# Editing a minibinder against a MarR family regulator

The target is a MarR family DNA-binding transcriptional regulator from Erysipelotrichales.

Target sequence: MEKISFDDVEKMINNFQSLHKTMHYMMMEKTEKFNISPDQTRLLFILQNHQNINQNALAKKLNITKATLSVRLQRLEKLGYLTKTQDKNDKRNYILNITETGEVFIETAIRIMKEKTLIMFEGVSKEQIAIINDVIDIMKNNIKKCKGEE

Starting binder: SDDDDFSSGSLFVRLYHTLASIVQYFYLAKFIPLSQNPKSTKKELIEVLKEIFKFREDKKKEEKSLIKAIKESDGDYSEVSKRVKDFMQ

The two are predicted to dock like this:
């Protein structure tokens, strides 16, 4: 069996990169009406599922700095998608809550993302998906043989 | 966390970030040995560095700083490599 080369792997990575760029462009085109990024959409989704989370806890959950989170939250607050209330237990911290307008936005964004997912896989067969899954399983097993369980 | 997996609408965003992570880690894995090879050119290192940061619009200042550090280096890229690893964490 002919072994794949590192060039074959790099071509696959370049194709993943191209797909990612295409997905990014598609999201920017649609989010023009909503004027927020995929990262900001994820923040609203988390807030929808974690009411009254404080800003420090959210930064830890996302594994980012408080400063980075603050920048991402600023636009969502200006758009009226979330509110900040001062944490009575830590005056330099805020309790974050999604607004009704923010909830309507995230529900719309989720529906649009489902539609985009279906479009992206149009023409992809169940057999092609099964091959991809089999390849991933092979790669996972090869890693386990070489490096133990991680 | 598992709360990103509850919605089928989040699947697009999950794939988007997964692809970004795969590409970034691949180029990091390429960058580190390249930075340690005395035959590597500054052009080669900069090209790979740009691929690492291609999806990091929020880190363009750091990318430019790292490119400058490569251009000014005397061939010892250990500090650049450390900075690149730190940004990938």
């Amino acid at each position: 069996m002919e072994k794949i080369s590192f060039d074959d792997v790099e071509k696959m990575i370049n194709n993943f990169q191209s797909l990612h760029k295409t997905m990014h462009y598609m999201m920017m085109e649609k989010t023009e009406k909503f004027n927020i990024s995929p990262d900001q959409t994820r923040l609203l989704f988390i807030l929808q599922n974690h009411q009254n989370i404080n800003q420090n806890a959210l930064a830890k959950k996302l594994n980012i700095t408080k400063a980075t989170l603050s920048v991402r939250l600023q636009r969502l607050e200006k758009l009226g998608y979330l509110t900040k209330t001062q944490d009575k237990n830590d005056k330099r911290n805020y309790i974050l809550n999604i607004t009704e307008t923010g909830e309507v936005f995230i529900e719309t964004a989720i529906r649009i993302m489902k539609e985009k997912t279906l479009i992206m896989f149009e023409g992809v067969s169940k057999e092609q998906i099964a091959i991809i899954n089999d390849v991933i399983d092979i790669m996972k097993n090869n890693i386990k043989k070489c490096k133990g369980e991680e | 966390s598992d709360d990103d997996d509850f919605s089928s609408g989040s699947l697009f965003v999950r794939l988007y970030h997964t692809l970004a992570s795969i590409v970034q880690y691949f180029y990091l894995a390429k960058f580190i040995p390249l930075s340690q090879n005395p035959k590597s050119t500054k052009k080669e290192l900069i090209e790979v560095l740009k691929e690492i940061f291609k999806f990091r619009e929020d880190k363009k200042k750091e990318e430019k700083s790292l490119i400058k550090a490569i251009k000014e280096s005397d061939g010892d890229y250990s500090e650049v490599s450390k900075r690149v690893k730190d940004f990938m964490q």

All structures and binding changes here come from a model's predictions for each variant, not from measurements.

1. Q: What happens when the binder's first helix takes Y to S at position 16 and F to H at position 26?
A: The pair is predicted to be harmful. Binder Y16 lies against target H20, M23, M27 and P38 and hydrogen-bonds to H24, while binder F26 covers target F6, E10 and I13. The variant cannot be placed reliably, so lost hydrophobic packing is only a likely cause.

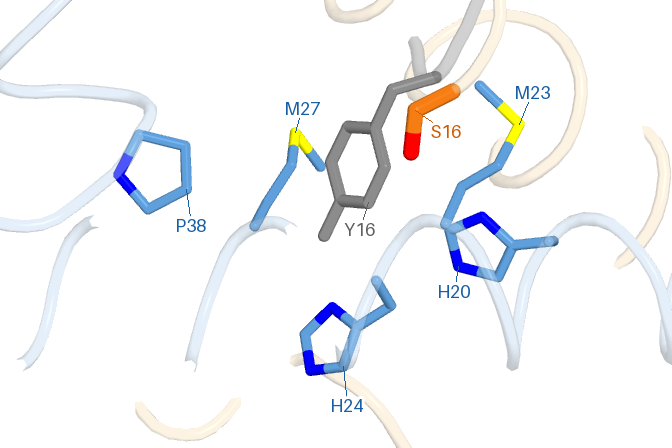
Y to S at position 16, with the old side chain gray, the new one orange, and target H20, M23, H24, M27 and P38 blue. Dashes in these pictures mark polar contacts in a single prediction; a bond that most other predictions lack is treated as absent in the text.

2. Q: What about I to F at position 22 and F to R at position 55?
A: This variant is predicted to bind more weakly, and its placement is uncertain. In the parent sequence, I22 meets target F16, and loop residue F55 meets target H20. Either added bulk or added charge could be responsible.

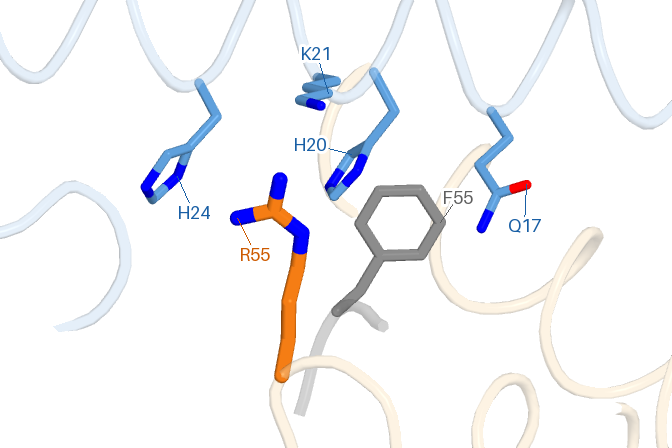
F to R at position 55, beside target Q17, H20, K21 and H24.

3. Q: How does H to F at position 17 fare?
A: It is predicted to be helpful and enters the parent sequence. On the first helix, histidine only grazes target D39, whereas phenylalanine rests against P38, D39 and R42. The larger, nonpolar ring probably suits the proline and the carbon portions of the charged side chains.

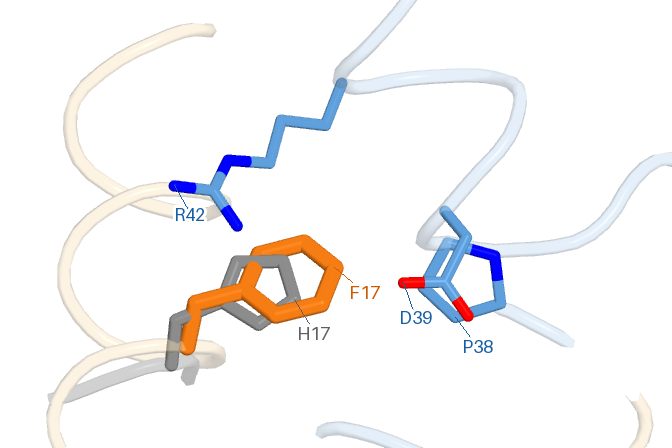
H to F at position 17, with target P38, D39 and R42.

4. Q: What follows from V to F at position 13 and Q to R at position 24?
A: Together they are predicted to stabilize the complex, and both are kept. Binder position 13 trades target R42 and F45 for M27, T41 and M113, suggesting that the ring reaches a methionine-rich surface. Position 24 has no consistent partner before or after, though this round cannot separate the edits.

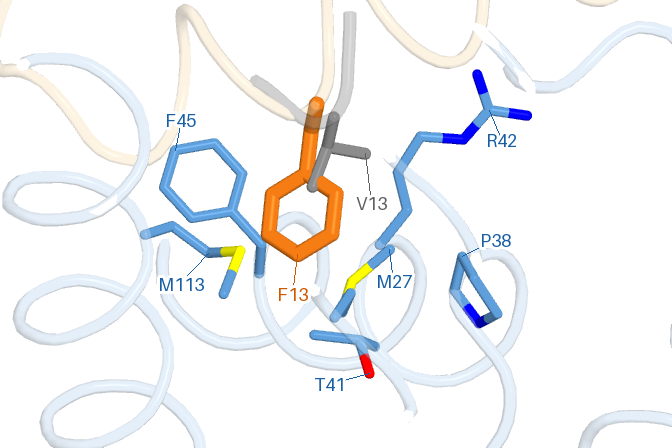
V to F at position 13, among target M27, T41, R42, F45 and M113.

5. Q: How do L to E at position 19 and V to I at position 23 affect binding?
A: The result is expected to be a much weaker binder, with no dependable bound arrangement. Binder L19 sits against target F16, L19 and H20, and binder V23 against target F16 and Q17. Glutamate would plausibly bury a charge among nonpolar groups.

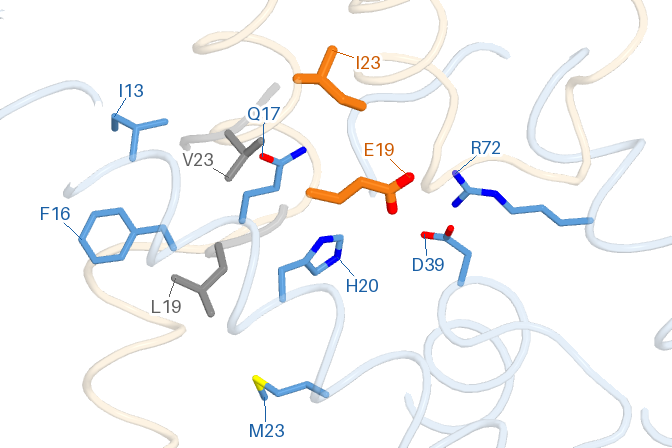
L to E at position 19 and V to I at position 23, overlaid on the earlier design's pose near target F16, Q17 and H20.

6. Q: What comes of L to G at position 15, A to E at position 20 and E to R at position 51?
A: They are predicted to be severely damaging. In the parent sequence, L15 touches target M23 and M120, A20 touches target H20, and E51 hydrogen-bonds to target Q17. The new contacts are uncertain, but glycine removes a packing side chain and may loosen the helix.

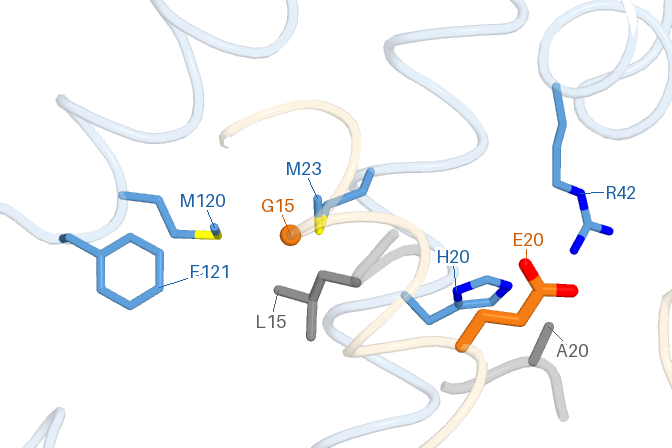
L to G at position 15 and A to E at position 20, near target H20, M23 and M120.

7. Q: What does V to I at position 23 do alone?
A: It is predicted to be harmless, with about the same binding, and is not adopted. Isoleucine retains target F16 and Q17 and adds H20. This points to the binder's glutamate at position 19 as the main problem in round 5.

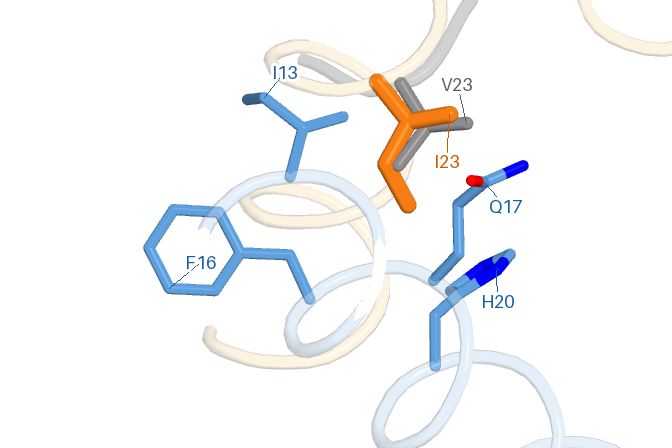
V to I at position 23, with target I13, F16, Q17 and H20.

8. Q: What about E to N at position 51, K to E at position 54 and K to V at position 59?
A: The variant is predicted to bind more tightly and becomes the parent sequence. Binder K54 sits near target K21, a like charge; E54 instead forms a salt bridge with it and a hydrogen bond to target Q17. That reversal may explain the gain, although it is not tested alone. Binder N51 preserves a bond to target Q17, while V59 gives up target T68.

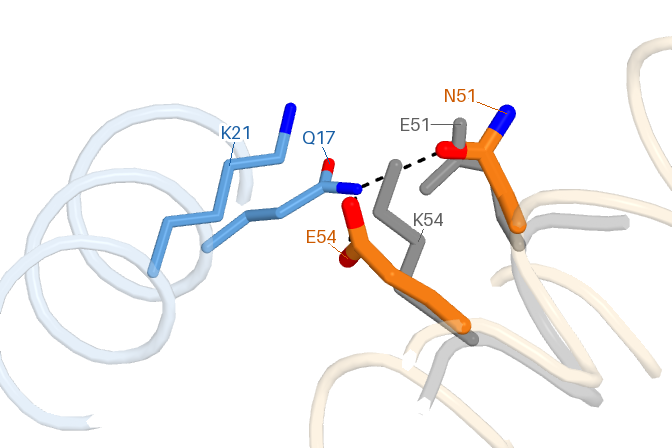
K to E at position 54 and E to N at position 51, beside target Q17 and K21.

9. Q: How does the binder respond to Y to V at position 16, F to M at position 17, E to K at position 54 and Q to F at position 89?
A: These edits are predicted to destabilize the complex greatly, leaving its geometry unclear. They remove the rings flanking target P38 and restore the lysine that lay near target K21, and either change could hurt. Binder Q89 only brushes target N63 beforehand.

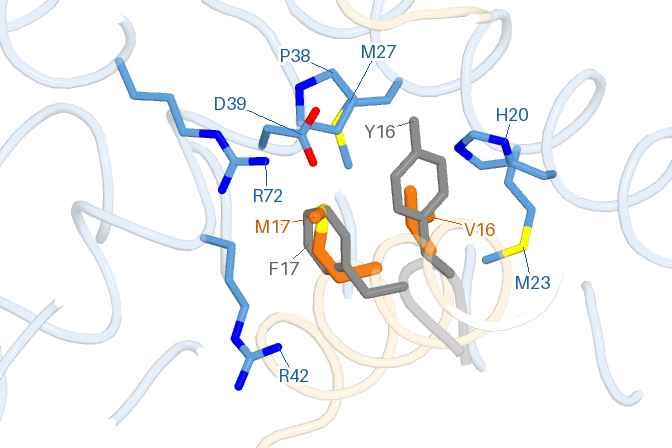
Y to V at position 16 and F to M at position 17, near target H20, M27, P38 and R42.

10. Q: What results from S to T at position 8, F to V at position 13, Y to L at position 16 and R to M at position 56?
A: Binding is predicted to be far weaker. Binder L16 lacks tyrosine's hydrogen bond to target H24 and its reach to P38, and binder V13 loses target M113. The smaller side chains may cost more than is gained by binder T8 meeting target K114 and T117, or by removing a positive charge near target R72.

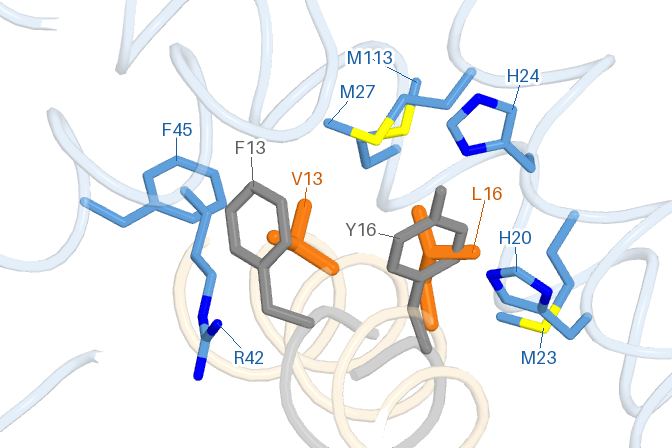
Y to L at position 16 and F to V at position 13, with target H24, M27, F45 and M113.

11. Q: What about F to M at position 6, S to A at position 10, F to L at position 12 and Y to Q at position 27?
A: The set is predicted to be harmful. Binder M6 gains target I110, A10 remains peripheral, and L12 keeps phenylalanine's methionine partners. Binder Q27 still hydrogen-bonds to target Q17 but no longer packs against it, and binder K30 loses its salt bridge to target E10. No single cause stands out.

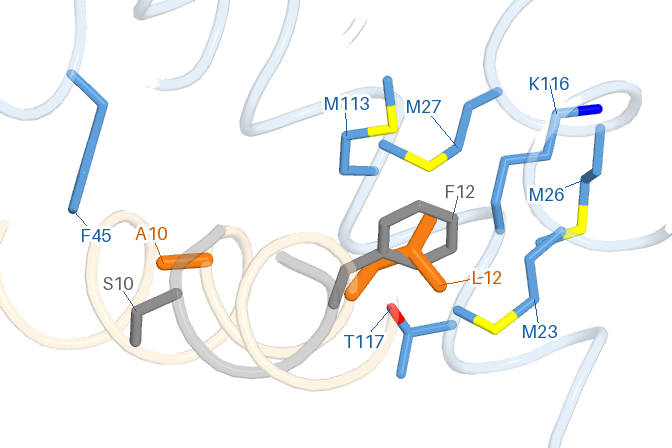
F to L at position 12 and S to A at position 10, near target M23, M26, M27, F45 and M113.

12. Q: How do S to E at position 7, F to M at position 17, L to R at position 19 and Q to F at position 89 fare?
A: They are predicted to be highly damaging, and the binder shifts. Its R19 leaves target F16 and L19 for a salt bridge with D39, while its M17 retains only target R42. Binder E7 finds no partner, and F89 forms backbone bonds to target T65 and T68. Charge again seems ill-suited to position 19.

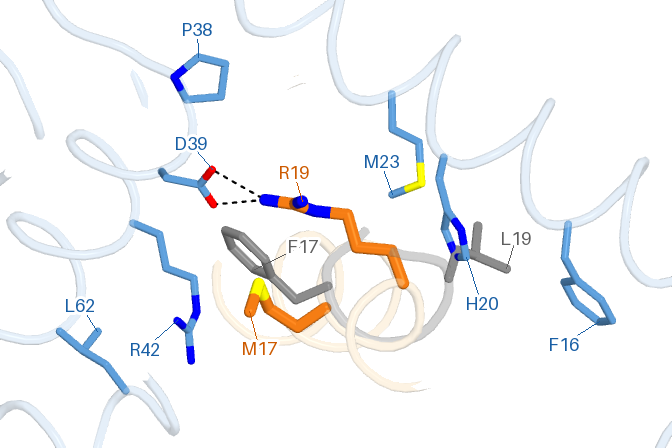
L to R at position 19 and F to M at position 17, with target F16, H20, D39 and R42.

13. Q: What follows from V to I at position 23, F to W at position 26, E to K at position 47 and F to Y at position 87?
A: The combination is predicted to be advantageous and is carried forward. Binder W26 extends from target E10 and I13 to F6 and V9, plausibly burying more nonpolar surface. Binder Y87 gains a backbone hydrogen bond to target R72, I23 exchanges target F16 for H20, and position 47 still lacks a steady contact. Since I23 was neutral alone, the benefit probably involves the other edits.

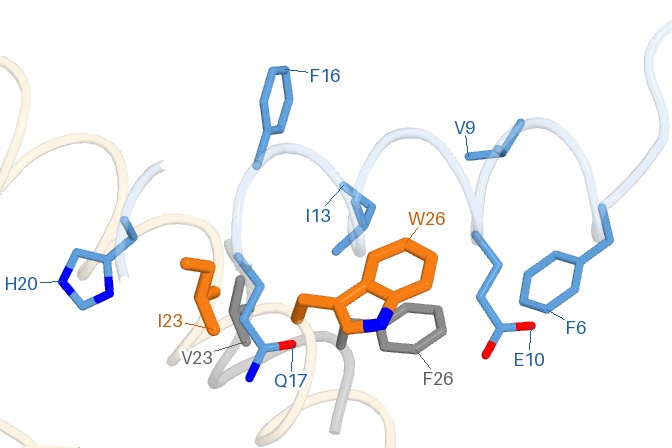
F to W at position 26 and V to I at position 23, beside target F6, V9, I13, Q17 and H20.

14. Q: What happens with F to R at position 13 and L to F at position 15?
A: A much weaker binder is expected. Its R13 keeps target F45 but loses M27, A109 and M113, as might happen when a charge avoids a hydrophobic patch. Binder position 15 moves from target F121 to L19, M23 and M120, so its added bulk may also matter.

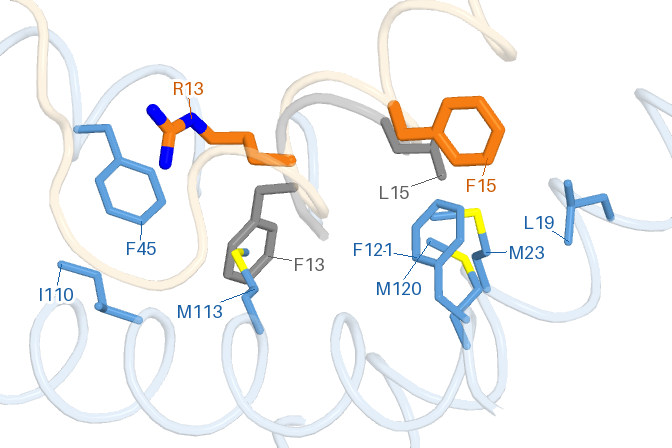
F to R at position 13 and L to F at position 15, among target M23, F45, M113 and M120.

15. Q: What about G to A at position 9, Y to V at position 16, I to T at position 23 and Y to F at position 87?
A: This variant is predicted to bind far more weakly. Of tyrosine's broad footprint, binder V16 keeps only target M23, a likely source of the loss. Binder F87 drops the bond to target R72, T23 swaps target H20 for F16, and A9 settles against target F45, I110 and M113.

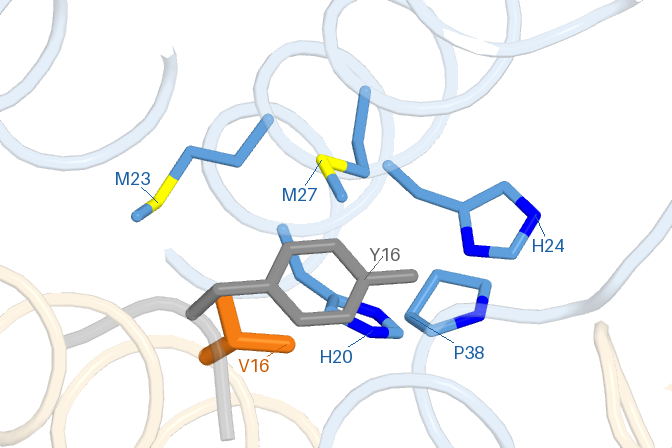
Y to V at position 16, with target H20, M23, H24, M27 and P38.

16. Q: How do F to Y at position 12, L to W at position 19 and V to Q at position 59 affect the complex?
A: They are predicted to destabilize it sharply. Binder Y12 hydrogen-bonds to the backbone of target M23 but loses M26 and the bond to T117. Binder W19 loses target L19, and Q59 loses a glancing contact with target R72. These hydrophobic sites may accommodate an extra hydroxyl or a bulkier ring poorly.

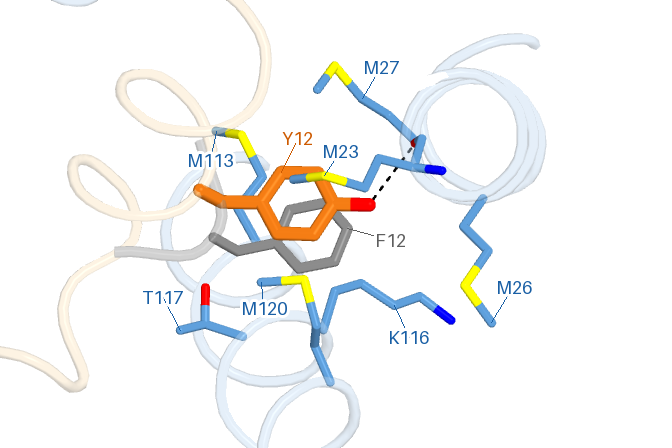
F to Y at position 12, among target M23, M26, M27, M113 and T117.

17. Q: What comes of D to P at position 4, L to E at position 15, R to S at position 24 and F to L at position 55?
A: The edits are predicted to be very harmful. Binder E15 loses target F121, S24 loses arginine's salt bridge with target D39, and L55 no longer reaches target Y25. Any of these could contribute, while position 4 has no lasting contact either way.

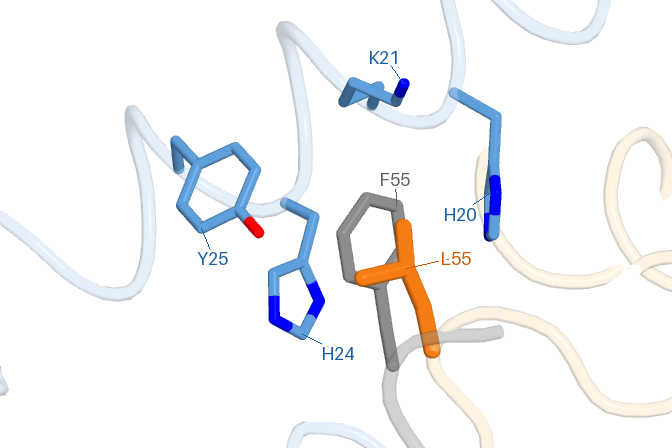
F to L at position 55, beside target H20, K21, H24 and Y25.

18. Q: What does A to P at position 20 do?
A: It is predicted to be severely damaging. Proline touches target H20 as alanine does, but binder F17 loses target P38 and binder F12 loses its bond to target T117. Lacking a backbone amide hydrogen, proline probably distorts the first helix.

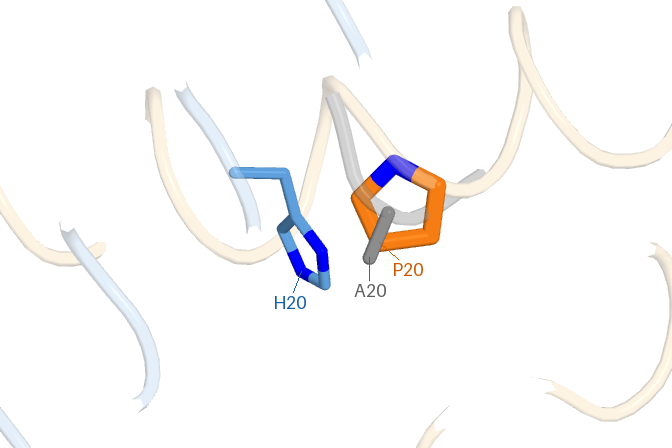
A to P at position 20, next to target H20.

The best design comes from round 13, also carries the edits of rounds 3, 4 and 8, and is predicted to bind far more tightly than the starting binder.

Final binder: SDDDDFSSGSLFFRLYFTLASIIRYWYLAKFIPLSQNPKSTKKELIKVLKNIFEFREDVKKEEKSLIKAIKESDGDYSEVSKRVKDYMQ

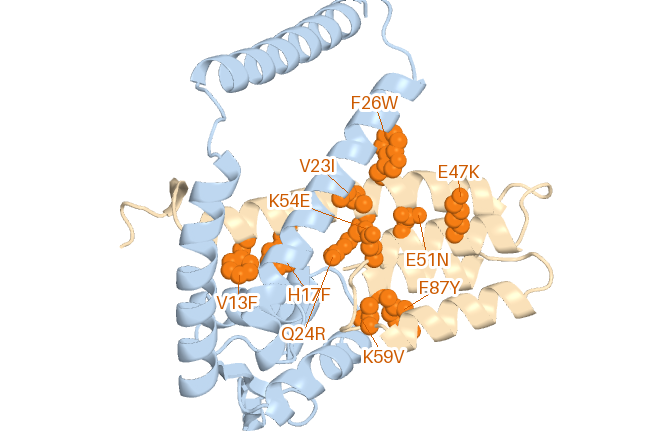
The final complex, with the target pale blue, the binder pale orange, and side chains that differ from the start as orange spheres.

The predictions favor an unbroken first helix with a broad aromatic face. Binder F12 and F13 cover the target's methionines, Y16 combines packing with a hydrogen bond to target H24, F17 meets target P38 and R42, and W26 reaches target F6 and V9. Leucines suit binder positions 15 and 19, alanine suits position 20, and valine or isoleucine serves at position 23.

Around this core, the favored binder has R24 opposite target D39, hydrogen-bonding Y27, N51 and E54 around target Q17, and an aromatic F55 against target H20 and Y25. The predictions argue against shrinking the rings, placing charges at binder positions 13, 15 or 19, and putting proline at position 20. Most of these preferences are inferred from grouped edits; only positions 17, 20 and 23 were tested alone.